Target, a DUF4352 domain-containing protein from Mucilaginibacter: MKKLLFLCLPVALLYACGDKAHKTDIEFDKSTEGLHILKVKDTFNVYKGSYFVLTDVKNDTKDTIESVTVDVNYVDQEGDIVAQSNSVTSKPMLPGETVTVENKYDFGTSENDRPYKIQVKAKSMF

Starting binder, a nanobody (VHH): QVQLVESGGGLVQAGDSLRLSCAASGRTDSILAMGWFRQALGKEREFVAVIFWRGGRAYYTDSVKGRFTISRDNAKNTVYLQMNSLKPEDTAVYYCARVDELTPGLYRDEGWYNYWGQGTQVTVSS

Co-folded model of the target and the binder:
Amino acid sequence: MKKLLFLCLPVALLYACGDKAHKTDIEFDKSTEGLHILKVKDTFNVYKGSYFVLTDVKNDTKDTIESVTVDVNYVDQEGDIVAQSNSVTSKPMLPGETVTVENKYDFGTSENDRPYKIQVKAKSMF
Amino acid sequence: QVQLVESGGGLVQAGDSLRLSCAASGRTDSILAMGWFRQALGKEREFVAVIFWRGGRAYYTDSVKGRFTISRDNAKNTVYLQMNSLKPEDTAVYYCARVDELTPGLYRDEGWYNYWGQGTQVTVSS
Repeated sequence: MKKLLFLCLPVALLYACGDKAHKTDIEFDKSTEGLHILKVKDTFNVYKGSYFVLTDVKNDTKDTIESVTVDVNYVDQEGDIVAQSNSVTSKPMLPGETVTVENKYDFGTSENDRPYKIQVKAKSMF
Repeated sequence: QVQLVESGGGLVQAGDSLRLSCAASGRTDSILAMGWFRQALGKEREFVAVIFWRGGRAYYTDSVKGRFTISRDNAKNTVYLQMNSLKPEDTAVYYCARVDELTPGLYRDEGWYNYWGQGTQVTVSS
């Protein structure tokens, strides 16, 4: 047991993501008016207690979208939203373009500080 | 119009208990969370505790864990703060706060709350 903890960050990730560790449930709407969320990944930096959400968004319209906002709701075990973040793209998205949008939230340094569930939504801002 | 009315403050001795109440009026079907902040003389207002309305989960600042208990009565739209083992450093004006609409941020942030009460003084003498 102590030797597993001695295996560095991969062991810490195993505790967060292994058989006995909670994985964050990821919910998202795949499509809204020509914006497609292709995938969502999360990572947790146990050293800093920082939680990251990486969202791949595609512009499936024939138009340039001025900016895209990605909103993330952070949800506890009881279904309450305990935090919210947004991130906005810095450049217009050309038709067919895919970008990765990063959301970051600092919950703490404990393995138990990662969210129970996240809800991810992308929307356009013209 | 939403109003928050605090009660239960006063002067007590170190080691005593005190119970604060905060009754919410106005639109009561939109409460997402209610909590308490405090401001000691010459200091910034700080987070004390929050309870989420639907799920009932509570969160506390570290300095009050194990001594303070936040609870709610959904039928009365009222939040309570039971303060046990009071210390002189708990002396502050205690403010009730309420969340109806989510904004980016976390429950520890003052800016996350939509409505505030007028405050009630708690004084703990040694």

The site centers on the target's Val82–Gln84 strand, the acidic loop before it (Asp76–Ile81) and strand residue Tyr105. The binder meets the loop mainly with CDR2 and the strands with CDR3. Numbering is sequential along each chain, not by an antibody scheme.

All structures and binding effects are computed, and none has been tested experimentally. Each candidate is made from and compared with the template, the best design so far.

## Candidate 1: Y107F

The binder's Tyr107, in CDR3, packs on target Val82. Following Y107F, the binder is predicted to bind far less tightly. No reliable pose emerges. The lost hydroxyl may matter, though the contacts do not show how.

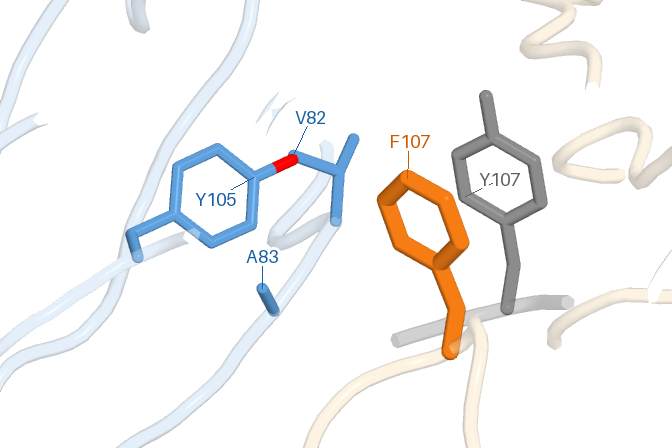
Y107F near target Val82, Ala83 and Tyr105, with the old side chain gray, the new one orange and target residues blue. Dashes in these pictures mark polar contacts in a single prediction; only those that persist from model to model count as bonds in the text.

## Candidate 2: R57G

Arg57, in the binder's CDR2, lies against target Asp76 and Glu78. The R57G mutant is expected to bind much less avidly than the template. Its placement is uncertain, but glycine plausibly costs both packing and a positive charge suited to this acidic loop.

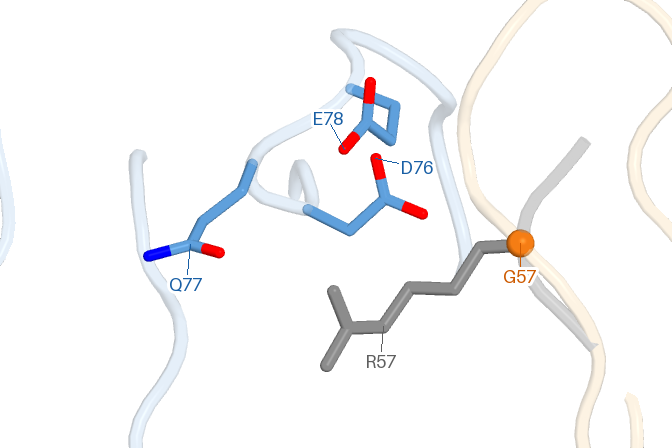
R57G, laid onto the earlier design's pose, near target Asp76, Gln77 and Glu78.

## Candidate 3: L106Y

The binder's Leu106, in CDR3, packs on target Ala83 and Tyr105, and its backbone hydrogen-bonds to that tyrosine. L106Y produces far looser predicted binding. The model cannot dock it convincingly; perhaps a hydroxyl-tipped ring fits this largely nonpolar patch poorly.

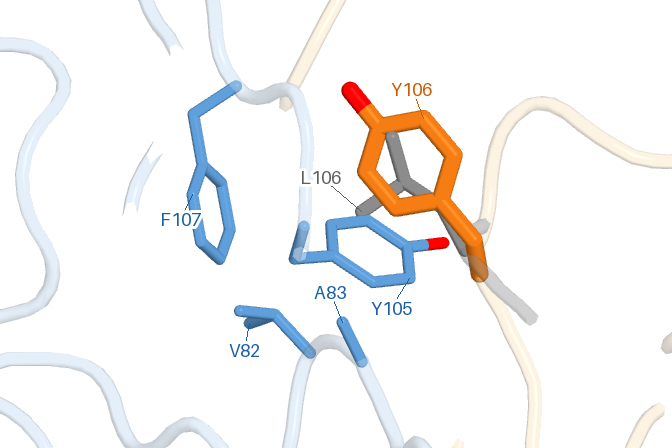
L106Y, laid onto the earlier design's pose, near target Val82, Ala83, Tyr105 and Phe107.

## Candidate 4: L102P

Leu102, in the binder's CDR3, rests on target Ile81. Predicted binding after L102P is sharply reduced, with no dependable pose. Proline probably gives up a hydrophobic contact and may also distort the loop.

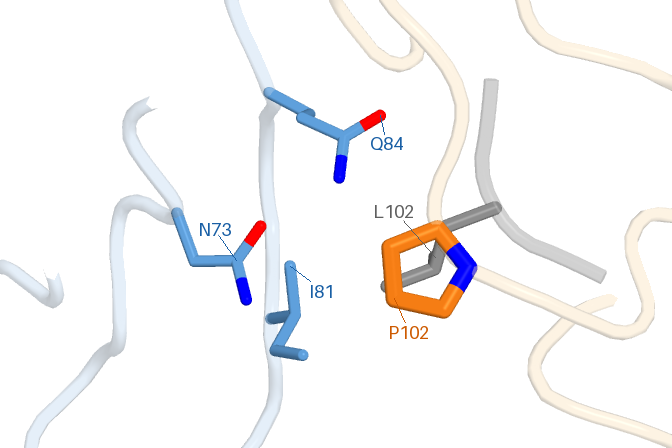
L102P near target Asn73, Ile81 and Gln84.

## Candidate 5: P104R

The binder's Pro104, in CDR3, only grazes target Gln84, Ser85 and Asn86. Following P104R, the binder is expected to bind less tightly. The pose is unresolved, and such light contacts offer little explanation. Proline may help shape this version of the loop.

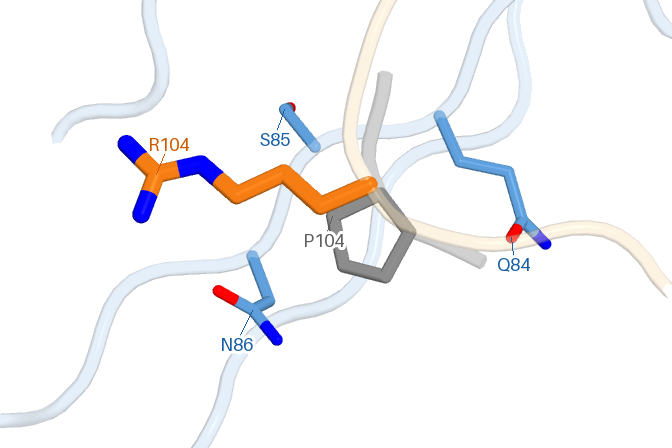
P104R near target Gln84, Ser85 and Asn86.

## Candidate 6: T103S

Thr103, in the binder's CDR3, brushes target Gln84. The T103S mutant is predicted to bind more avidly and becomes the template. Serine touches Gln84 just as lightly, so the contacts do not explain the gain. Losing the methyl branch may let the backbone settle more easily.

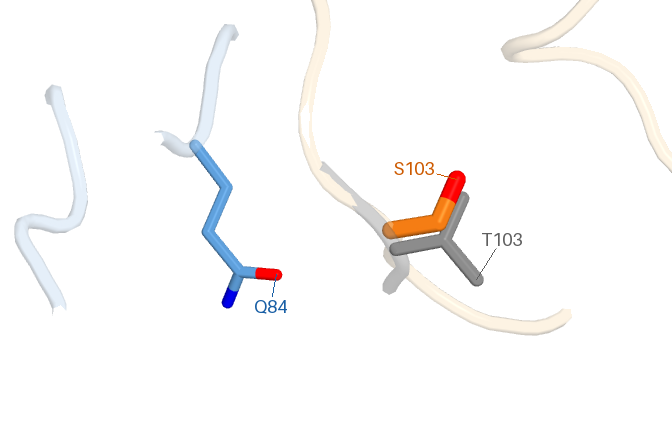
T103S beside target Gln84.

## Candidate 7: P104S

The binder's Pro104, now beside Ser103, skims target Gln84 through Asn86. P104S produces much looser modeled binding than the template. No credible complex results, again suggesting that the loop, in this sequence context, benefits from proline's rigidity.

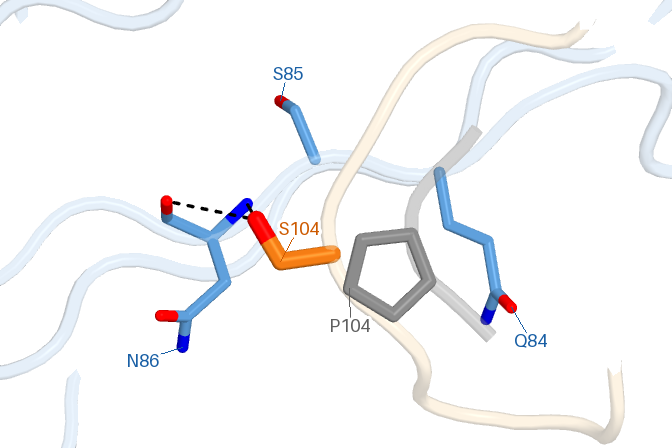
P104S near target Gln84, Ser85 and Asn86.

## Candidate 8: R57K+L106F

In the template, binder Arg57 packs on target Asp76, while binder Leu106 contacts target Ala83 and Tyr105. Predicted binding after R57K+L106F is improved, and both substitutions are carried forward.

Lys57 keeps the positive charge and packs on target Glu78. Phe106 retains leucine's contacts, including the backbone hydrogen bond, and also reaches target Phe107. A ring without a hydroxyl seems acceptable here, but neither substitution can be credited alone.

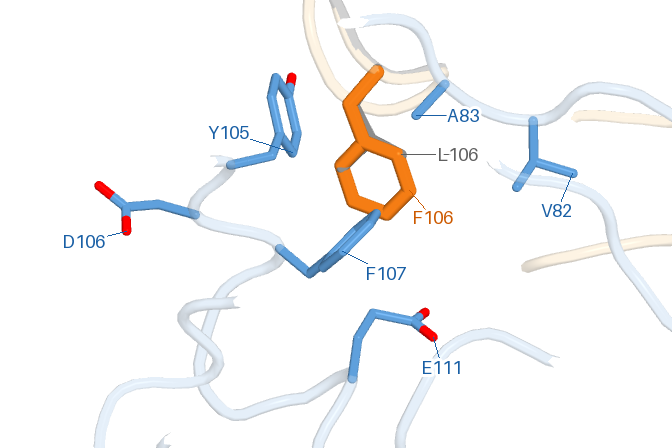
L106F near target Val82, Ala83, Tyr105, Asp106, Phe107 and Glu111.

## Candidate 9: L102K

The binder's Leu102 still sits on target Ile81. Following L102K, the binder is predicted to bind far less tightly. No trustworthy pose is found. A charged side chain is probably a poor partner for isoleucine.

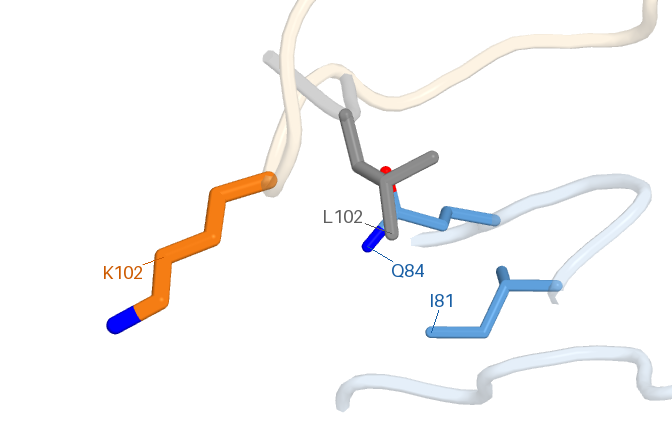
L102K near target Ile81 and Gln84.

## Candidate 10: Y107F

Binder Tyr107 now both packs on target Val82 and shares a backbone-to-backbone hydrogen bond with it. The Y107F mutant is expected to bind much less avidly than the template. Phenylalanine keeps the packing but loses the bond, so the hydroxyl may indirectly help position the backbone.

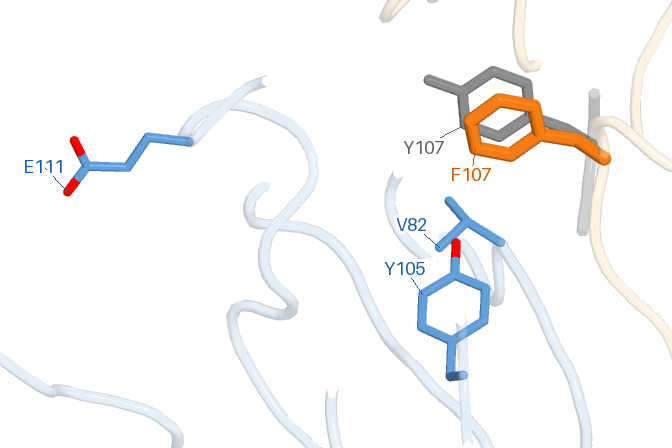
Y107F near target Val82, Tyr105 and Glu111.

## Candidate 11: F52Y

Phe52, in the binder's CDR2, packs on target Asp80 and Val82. F52Y produces far looser predicted binding. The model settles on no clear pose. The added hydroxyl may be crowded, or buried without a partner.

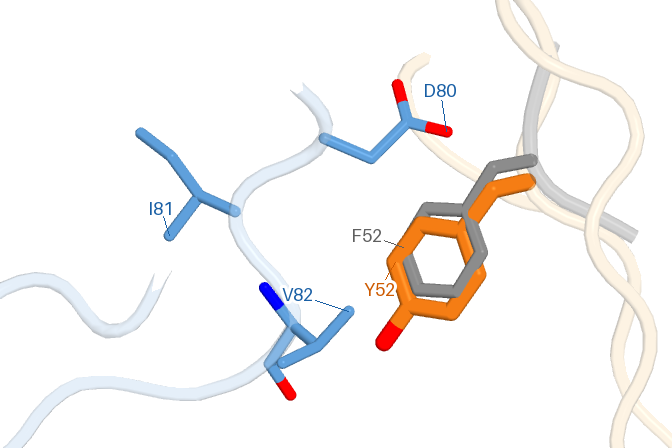
F52Y near target Asp80, Ile81 and Val82.

## Candidate 12: L102A+G105K

Binder Leu102 covers target Ile81, and binder Gly105, also in CDR3, hydrogen-bonds backbone to backbone with target Gln84. Predicted binding after L102A+G105K is greatly reduced, and the pose is uncertain. Alanine may be too short to reach Ile81, or lysine too large for its position; the pair cannot separate these effects.

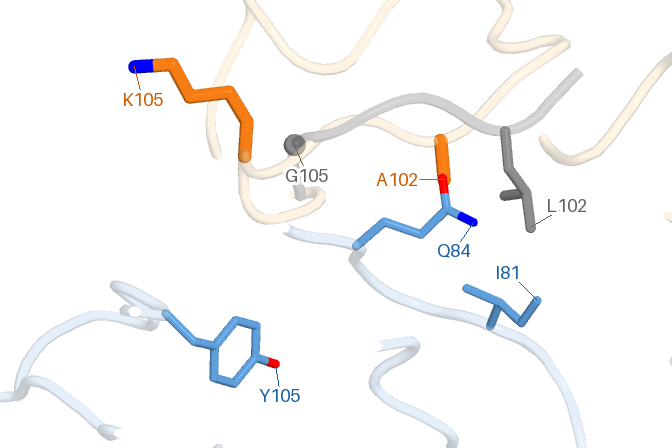
L102A+G105K near target Ile81, Gln84 and Tyr105.

## Candidate 13: F106G

The binder's Phe106 packs on target Ala83, Tyr105 and Phe107, with a backbone hydrogen bond to that tyrosine. Following F106G, the binder is predicted to bind more tightly, making this the new template.

Gly106 gives up the packing but keeps the hydrogen bond. Elsewhere, binder Leu102 gains packing on target Gln84, the backbone of binder Ser103 hydrogen-bonds to the same glutamine, and framework Lys65 forms a salt bridge with target Asp113. Removing the ring probably lets the binder reseat, gaining more than it loses.

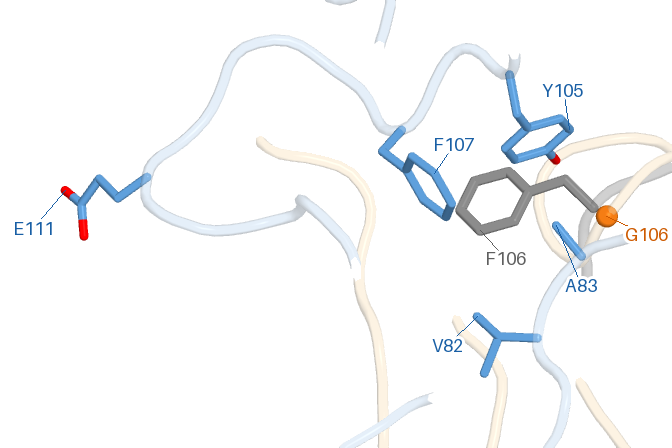
F106G near target Val82, Ala83, Tyr105, Phe107 and Glu111.

## Candidate 14: K57R+P104S

Binder Lys57 now only brushes target Asp76, Gln77 and Glu78, and binder Pro104 grazes target Gln84 and Asn86. The K57R+P104S mutant is expected to bind about as well as the template, which is kept.

Arg57 packs on Asp76 and Glu78, while Ser104 makes only glancing contact with Gln84 through Asn86. Proline may matter less in the loop containing Gly106, or arginine may offset its loss.

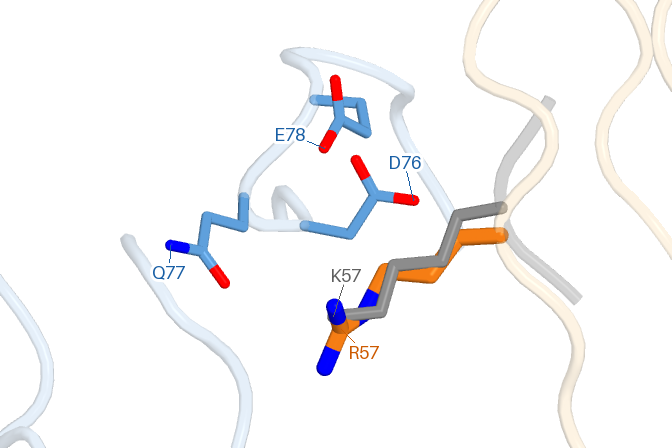
K57R near target Asp76, Gln77 and Glu78.

## Candidate 15: G105S

The binder's Gly105 pairs its backbone with that of target Gln84. G105S produces roughly equivalent predicted binding and is not carried forward. Serine keeps the hydrogen bond, although binder Trp112 loses its packing on target Val82. There appears to be room for a small side chain.

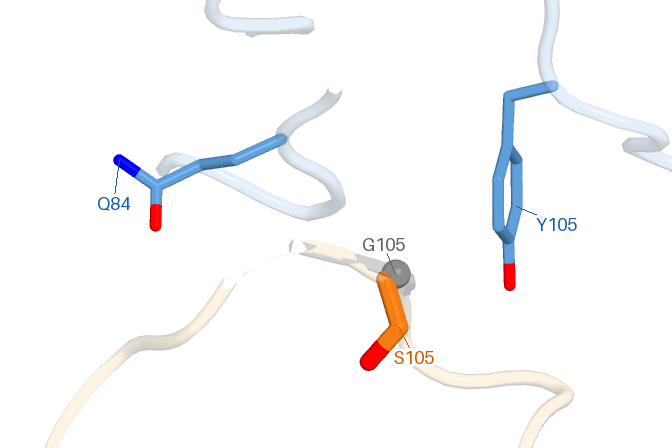
G105S near target Gln84 and Tyr105.

## Best design and what the predictions favor

The best design is candidate 13, which differs from the start by R57K+T103S+L106G. It is predicted to bind far better than the start, with moderate confidence in the modeled interface.

Final sequence: QVQLVESGGGLVQAGDSLRLSCAASGRTDSILAMGWFRQALGKEREFVAVIFWRGGKAYYTDSVKGRFTISRDNAKNTVYLQMNSLKPEDTAVYYCARVDELSPGGYRDEGWYNYWGQGTQVTVSS

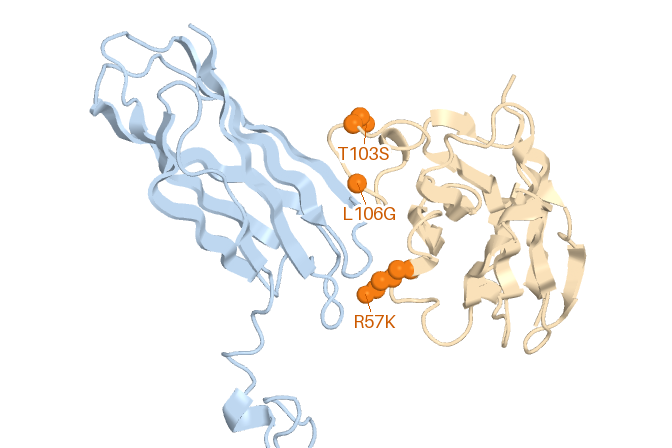
The whole final complex, with the target pale blue, the binder pale orange and side chains that differ from the start as orange spheres.

The predictions favor a CDR3 held largely by backbone hydrogen bonds: binder Ser103 and Gly105 to target Gln84, binder Tyr107 to target Val82, and binder residues 106–108 to target Tyr105. Small residues suit this loop: serine at 103, glycine or serine at 105 and glycine at 106.

Around those bonds, the models favor hydrophobic cover, with binder Leu102 on target Ile81, and binder Phe52, Tyr59, Tyr107 and Trp112 on target Val82. The target's acidic loop suits lysine or arginine at binder position 57. It also takes a salt bridge from binder Arg54 and a backbone hydrogen bond from binder Gly55, both at Asp80, and a hydrogen bond from binder Tyr59 at Asp76. Target Asp113 pairs with binder Lys65, though binder Asp62 puts a like charge nearby.

On the binder, the predictions argue against glycine at 57, proline or lysine at 102, and tyrosine at 52 or 106. Position 107 should keep its hydroxyl, and proline remains the safer choice at 104, where serine is tolerated only alongside other changes.